# Minibinder variants against an RNase A-like domain-containing protein

The target was an RNase A-like domain-containing protein from Enterobacterales.

Target sequence: MPPPELHERIIQSKGVLDLSGSFSSLEIAEAAISQALHNNREWIKLWAASKPRHNMTISYDVGKTVGYVVQKGSNTTYKATKIRVALKYQTYNNKPYYIITSFPDK

Starting binder sequence: MTREELEARLEELAPEIMRLARKSKAAAKAVMVEMMSVAQENGMEIEVDGNRFRLSKDLGNGESLPYEVNLNGDEDEDGKTPPITVRRLN

A model of the two together, with the target as the first chain:
């Protein structure tokens, strides 16, 4: 399990005031992200076709624990089954997007 | 574009999407691409969640301009769910 200090710095630096989240492992994160991208592939295609200037955020419920979140004002960690994945449109090597970040979400 | 102009444009596109969805999801998706483009050019964020996407803009003072598009299939087994819905969220 990653150290809480690293986890807090990464999540808090993104400006998410209400929640702070961490994946249980890199392998779990990669599997969850892959599922989220696959499940939302039609939306990604539609979004990319508009040649967007702004990012897209995917919200996806994996259906099982993928990590933990800490709510602002509480020292209690909660199990997270949902994730967010942020994409930036960028055409490179025939790929229409780039993953900016991902984290568990409540 | 002003807030009022953006709202007016989105309110024009929303019923067109729903009208076209009764005939062809492909035609409705073309207008959805235009809605996404208009939203992005005016600083709205796009969030997707399975069969729906949400457009939102933080207007300040605790207000936002949110819209949700839902690509409904047979999510309601009674056939009650429309094929595509677009609505403004509170």
């Amino acid at each position: 399990m990653p150290p809480p200090e690293l986890h807090e710095r990464i999540i808090q630096s993104k400006g998410v005031l209400d929640l702070s989240g961490s994946f249980s492992s890199l392998e779990i994160a990669e599997a969850a992200i892959s599922q989220a991208l696959h499940n939302n592939r039609e939306w990604i295609k539609l979004w990319a076709a508009s040649k967007p200037r702004h990012n897209m955020t995917i919200s996806y419920d994996v259906g099982k624990t993928v990590g933990y979140v800490v709510q602002k004002g509480s020292n209690t960690t909660y199990k997270a089954t949902k994730i967010r994945v942020a994409l930036k449109y960028q055409t490179y090597n025939n790929k229409p997007y780039y993953i900016i970040t991902s984290f568990p979400d409540k | 574009m002003t807030r009022e102009e953006l709202e007016a444009r989105l309110e024009e596109l929303a019923p067109e999407i729903m009208r076209l969805a009764r005939k062809s999801k492909a035609a409705a998706k073309a207008v959805m691409v235009e809605m996404m483009s208009v939203a992005q050019e005016n600083g709205m964020e796009i969030e997707v969640d399975g069969n729906r996407f949400r457009l939102s803009k933080d207007l300040g003072n605790g207000e936002s301009l949110p819209y949700e598009v839902n690509l409904n299939g047979d999510e309601d087994e009674d056939g009650k769910t429309p094929p595509i819905t677009v609505r403004r969220l509170n």

All structures and binding outcomes below were predicted by computation, not measured.

## The second helix and the adjoining strand

Q40D on the binder raised predicted binding relative to the starting design. Gln40, in the binder's second helix, had rested against target Pro52 and His54. Asp40 stayed beside Pro52, hydrogen-bonded to the backbone of target Arg53 and His54, and formed a salt bridge with Arg53. A short carboxylate probably suited this loop's backbone amides and positive charge. This mutant became the parent, the design on which further swaps were made.

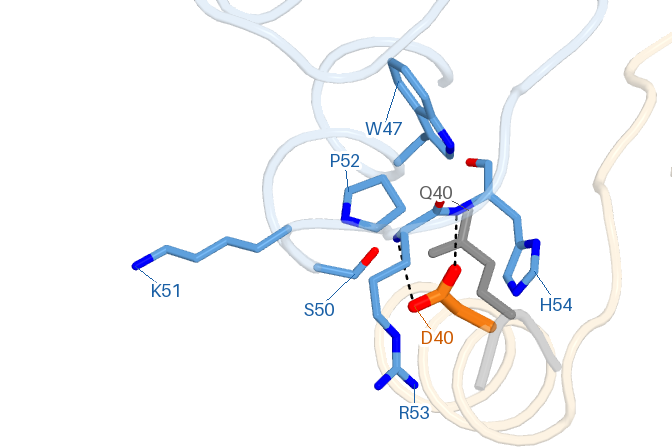
Q40D beside target Pro52, Arg53 and His54, with the old side chain gray, the new one orange and target residues blue. These views use one predicted model apiece and draw its polar contacts as dashes; the discussion ignores those that don't recur across predictions.

Once M36W and I46R were made, the binder was predicted to grip the target more loosely than the parent did. Binder Met36 had lain against target Trp43, Leu46 and Trp47, while binder Ile46 paired its backbone with target Thr57. The mutant could not be placed reliably. Either a rigid indole or a new charge may have disturbed this nonpolar patch.

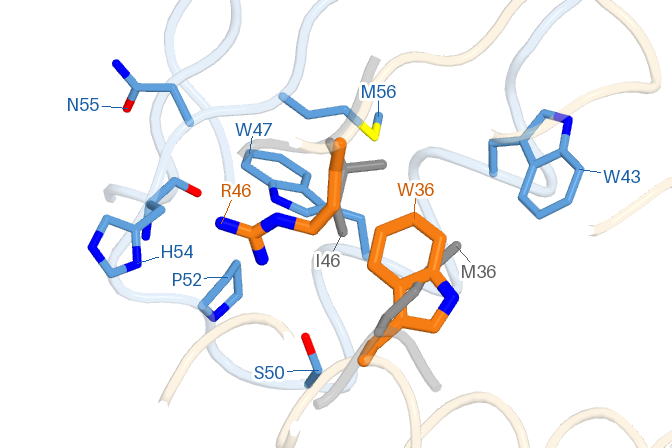
M36W and I46R near target Trp43, Trp47, His54 and Met56.

Swapping in S37Y left a weaker predicted binder. Binder Ser37 had only grazed target Ser50, whereas the tyrosine lay against it. The added contact did not explain the loss, and serine was retained.

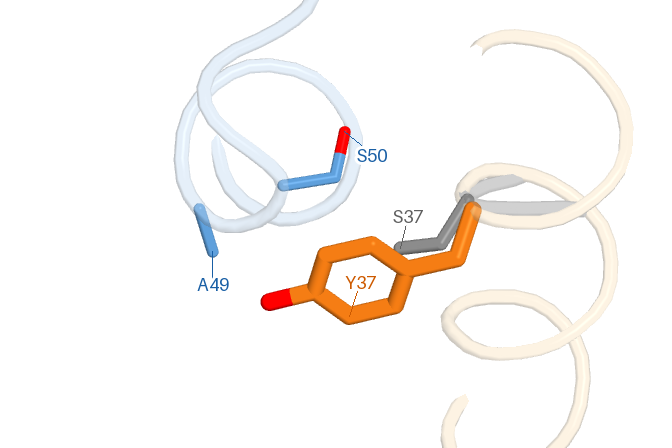
S37Y beside target Ala49 and Ser50.

D40E and E47R were examined together, and predicted binding was diminished. In the parent, binder Asp40 and Glu47 formed salt bridges with target Arg53 and Arg84, respectively. No dependable arrangement emerged for the mutant. Arginine at binder position 47 may have repelled Arg84, and the longer glutamate may have fitted the target loop less well, but neither effect was isolated.

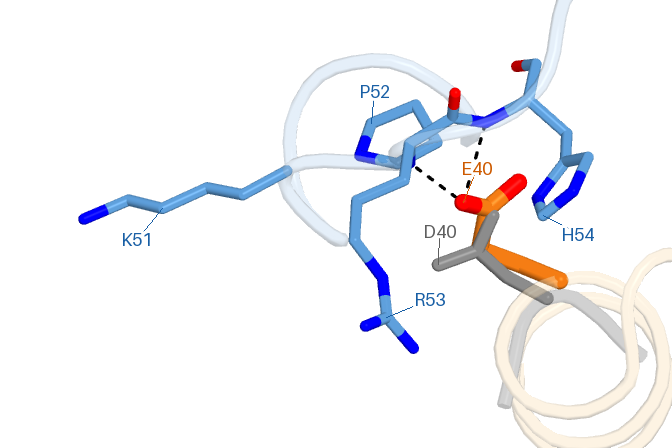
D40E beside target Lys51, Pro52, Arg53 and His54.

Against the target, the V33D mutant was predicted to perform far worse than the parent. Binder Val33 had made a hydrophobic contact with target Leu46. The mutant's placement was uncertain, but burying a carboxylate against leucine would probably cost hydration without supplying a polar partner.

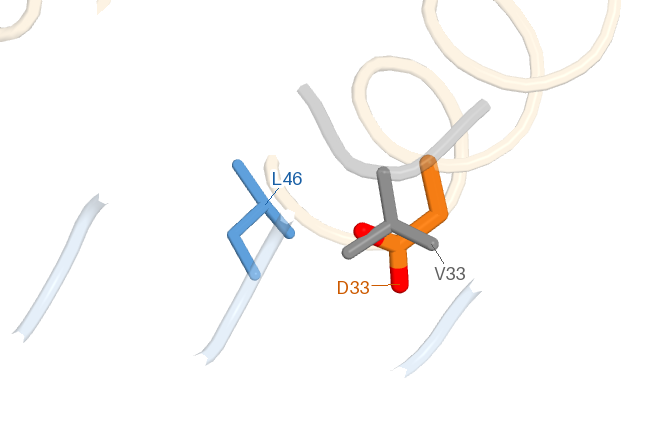
V33D beside target Leu46.

## The tryptophan patch and its rim

G43S on the binder left predicted binding level with the parent. Gly43, in a binder loop, had brushed target His54, and serine found no lasting partner. Binder Ala39 and Ile46 gained contact with His54, while binder Gly50 lost its backbone hydrogen bond to target Trp43. These shifts may have offset each other, and the swap was not kept.

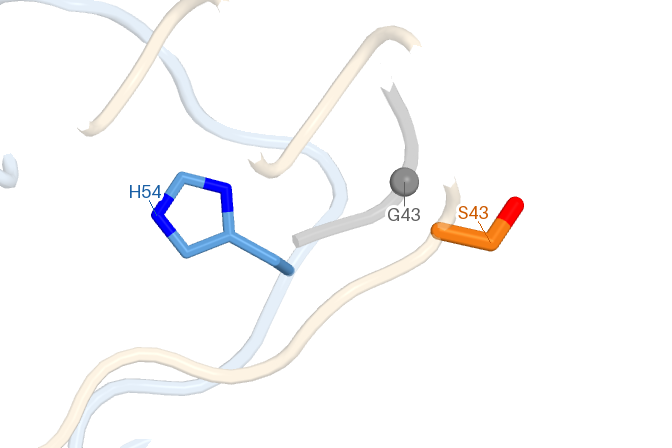
G43S near target His54.

With D40N and V48A made, the binder was expected to hold the target more tightly than the parent did. Binder Asn40 gave up the salt bridge to target Arg53 but hydrogen-bonded to target Ser50 and, through its backbone, to His54. In the binder's first strand, Ala48 lost valine's contact with target Met56 yet still touched Trp43 and paired with the backbone of Thr57 and Ser59. The smaller side chain may have let the strands settle together, although neither swap could be credited alone. Both were carried forward.

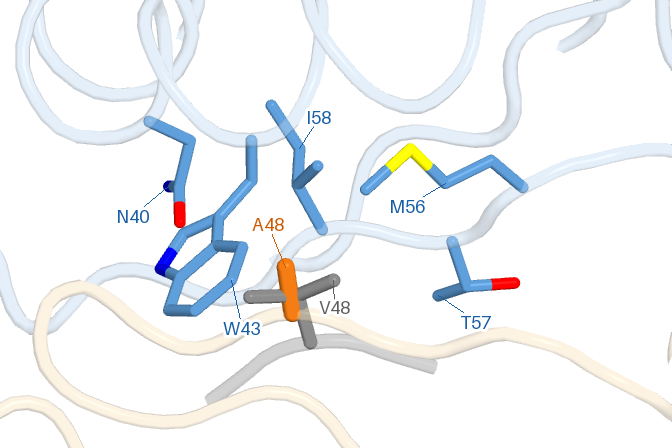
V48A among target Asn40, Trp43, Met56, Thr57 and Ile58.

Introducing K29R and L71F gave a predicted binder about as good as the parent. Binder Arg29 stayed against target Leu46 but lost lysine's salt bridge to target Glu42, while binder Met32 gained contact with Leu46. Binder Phe71 met target Trp43 as leucine had, suggesting that the ring added little. Neither swap was retained.

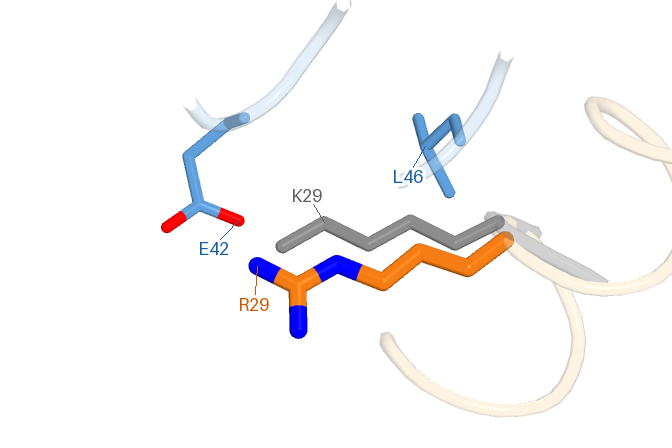
K29R beside target Glu42 and Leu46.

When I46M was examined, modelled binding was enhanced. Binder Ile46 had leaned on target Met56, whereas methionine reached target Trp47 and preserved the backbone pairing with Thr57. Binder Met36 also gained contact with target Trp43, and binder Phe53 with target Met56. A flexible, unbranched chain probably let this hydrophobic cluster fit together more closely. The mutant became the parent.

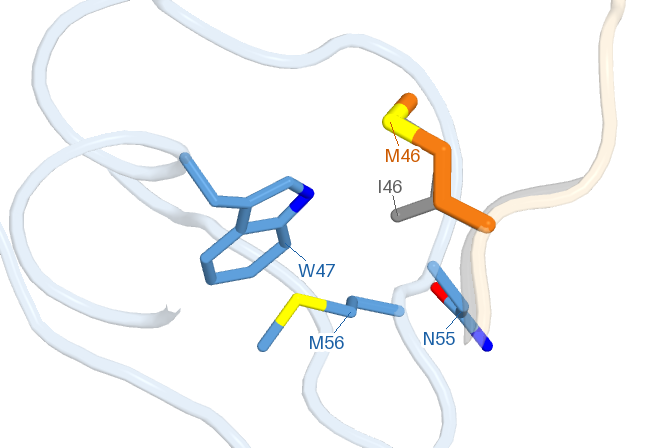
I46M beside target Trp47, Asn55 and Met56.

The A48L mutant performed far worse against the target than the parent in the predictions. Binder Leu48 kept alanine's contacts and added target Asn40 and Ile58. However, binder Met36 and Met46 both lost target Trp47, and binder Asn40 lost its backbone hydrogen bond to target His54. The extra bulk appeared to act as a wedge, gaining local contact at the expense of the surrounding interface.

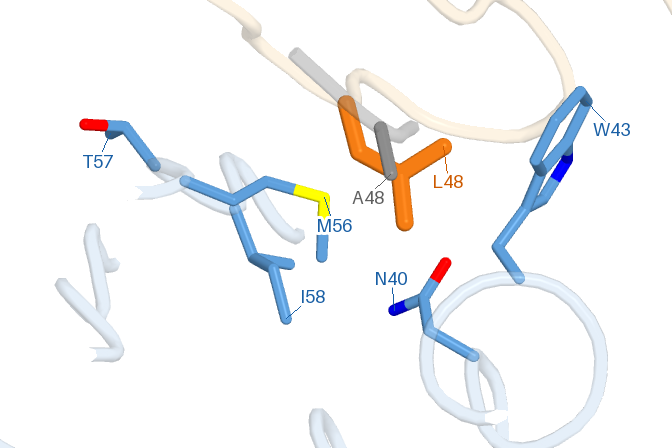
A48L among target Asn40, Trp43, Met56 and Ile58.

## The helix end and the binder's sheet

N40Y on the binder sent predicted binding far below that of the parent. Tyrosine replaced asparagine's hydrogen bond to target Ser50 with bonds to the backbone of Ser50 and Lys51, and lay against Ser50, Pro52 and His54. Binder Glu41 also gained a salt bridge with target Arg53. These contacts did not account for the large loss, though the ring may have been too bulky for an unstrained fit.

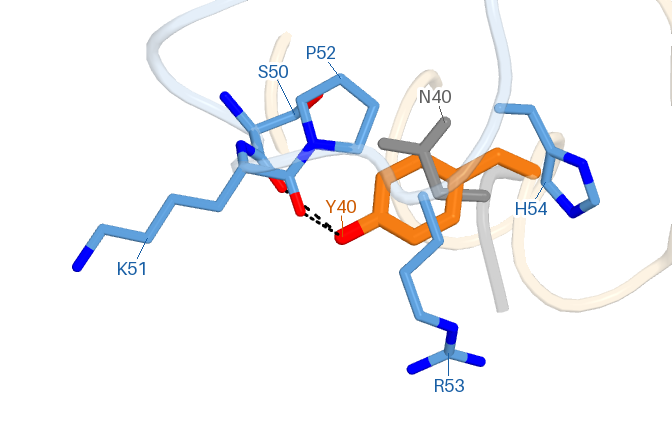
N40Y beside target Ser50, Lys51, Pro52 and His54.

After P66D was made, the binder was predicted to grip about as tightly as the parent. Neither proline nor aspartate at this site in the binder's third strand engaged the target consistently, which probably explained the indifference. Binder Leu71 picked up a contact with target Glu42, but the swap was not carried forward.

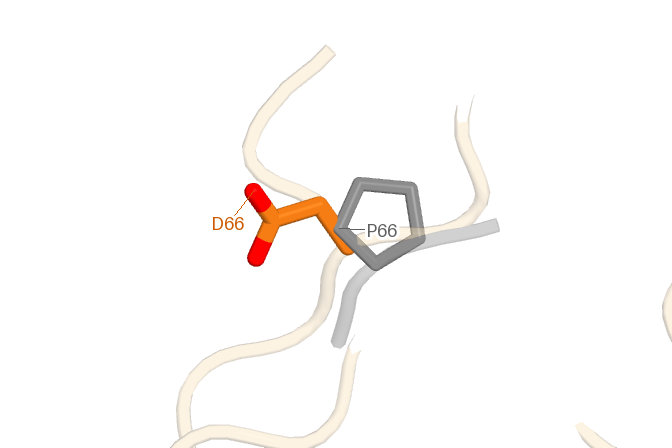
P66D on the binder, with no target residue near enough to be drawn.

Swapping in M36L and A48N produced a far weaker predicted binder. In the parent, binder Met36 spanned target Trp43, Leu46 and Trp47, and binder Ala48 sat against Trp43. The mutant complex could not be modelled with confidence. Branched leucine may have lacked methionine's reach, or asparagine may have forced a larger, polar group into a tight space.

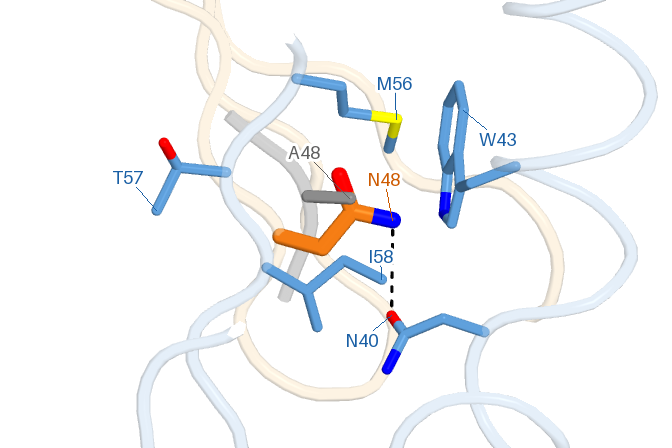
A48N among target Asn40, Trp43, Met56 and Ile58.

A48F and L71W were examined as a pair, and computed binding was greatly diminished. Binder Phe48 kept the strand pairing and reached beyond target Trp43 to Trp47 and Met56, while binder Trp71 touched Trp43 as leucine had. Binder Met36, Met46 and Phe53 lost their contacts with target Trp43, Trp47 and Met56, respectively. The resemblance to A48L suggested crowding at position 48, although L71W could have contributed.

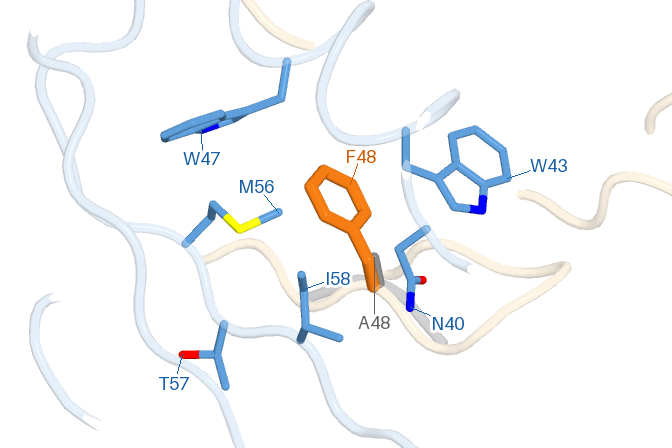
A48F among target Trp43, Trp47 and Met56.

Against the target, the mutant carrying K29R and G50L was predicted to perform on par with the parent. This time binder Arg29 preserved the salt bridge to target Glu42. Binder Leu50 retained glycine's backbone hydrogen bonds to target Asn40 and Trp43 and added contacts with target Asn39 and Tyr60. That extra surface brought no evident net benefit, and the parent was unchanged.

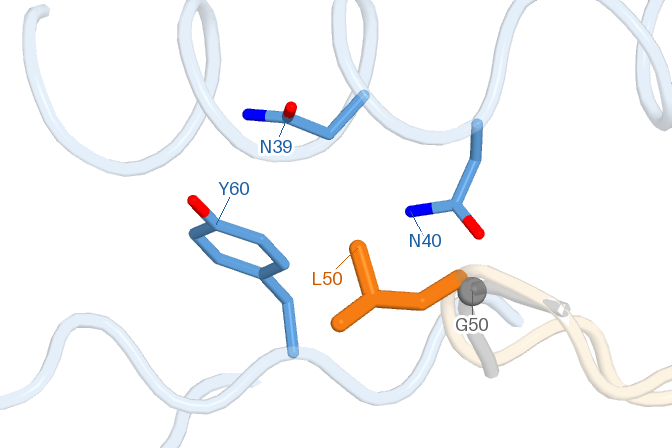
G50L beside target Asn39, Asn40 and Tyr60.

N40D and V69I on the binder lifted predicted binding above the parent's. Binder Asp40 gave up the hydrogen bond to target Ser50 but nestled against Pro52, Arg53 and His54, bonding to the backbone of Arg53 and His54 and to the His54 side chain. The earlier salt bridge did not return. Binder Ile69 contacted target Trp43, as valine had. The richer loop contacts were a plausible cause, but a better fit of isoleucine could not be excluded. Both swaps were kept.

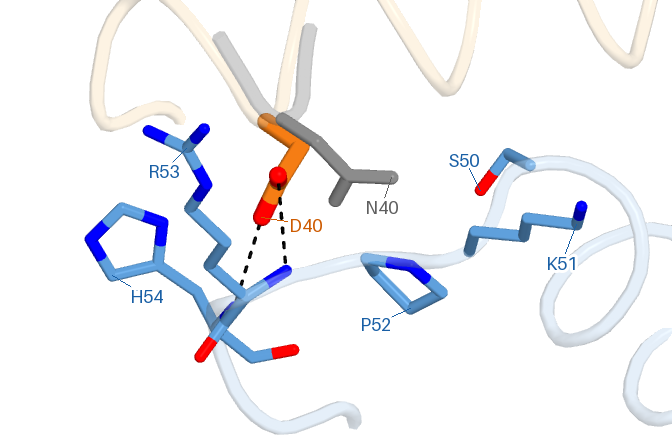
N40D on the binder beside target Ser50, Pro52, Arg53 and His54.

## The interface as a whole

This last mutant was the best design overall, with far better predicted binding than the start. Its net changes were Q40D, I46M, V48A and V69I.

Final binder sequence: MTREELEARLEELAPEIMRLARKSKAAAKAVMVEMMSVADENGMEMEADGNRFRLSKDLGNGESLPYEINLNGDEDEDGKTPPITVRRLN

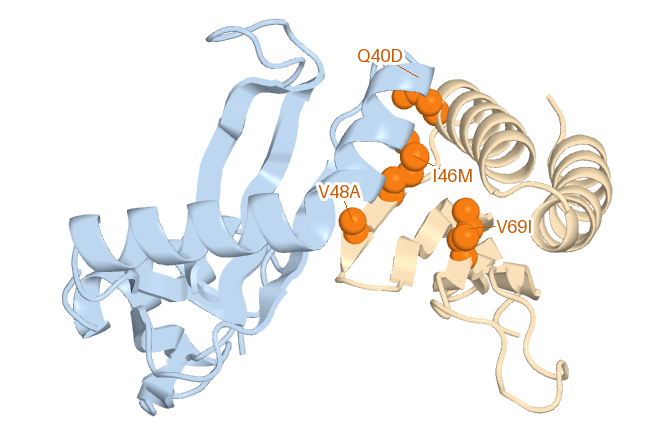
The final complex, with the target pale blue, the binder pale orange and side chains that differ from the start as orange spheres.

The predictions favored a close hydrophobic cover over target Trp43, Leu46 and Trp47. Binder Met32, Val33 and Met36 supplied it from the helix, and Met46, Phe53, Ile69 and Leu71 from the strands, with methionine preferred to isoleucine at position 46. The backbones of binder residues 46 and 48 paired with the target strand at Thr57 and Ser59, and the best designs had a small alanine at 48.

At the polar edges, the predictions favored a short hydrogen-bonding side chain at binder position 40, with aspartate facing target Pro52 to His54 in the best design. That design also retained salt bridges from binder Lys29 to target Glu42 and from binder Glu47 to target Arg84, although the former appeared dispensable in one mutant.

The predictions argued against aspartate at binder position 33, tyrosine at 37 or 40, and bulk at 48. Replacing Met36 or placing arginine at 46 or 47 was also disfavored, though only in paired swaps. Larger side chains often added contacts without improving predicted binding, and fared badly when they displaced the binder's methionines from the target's tryptophans.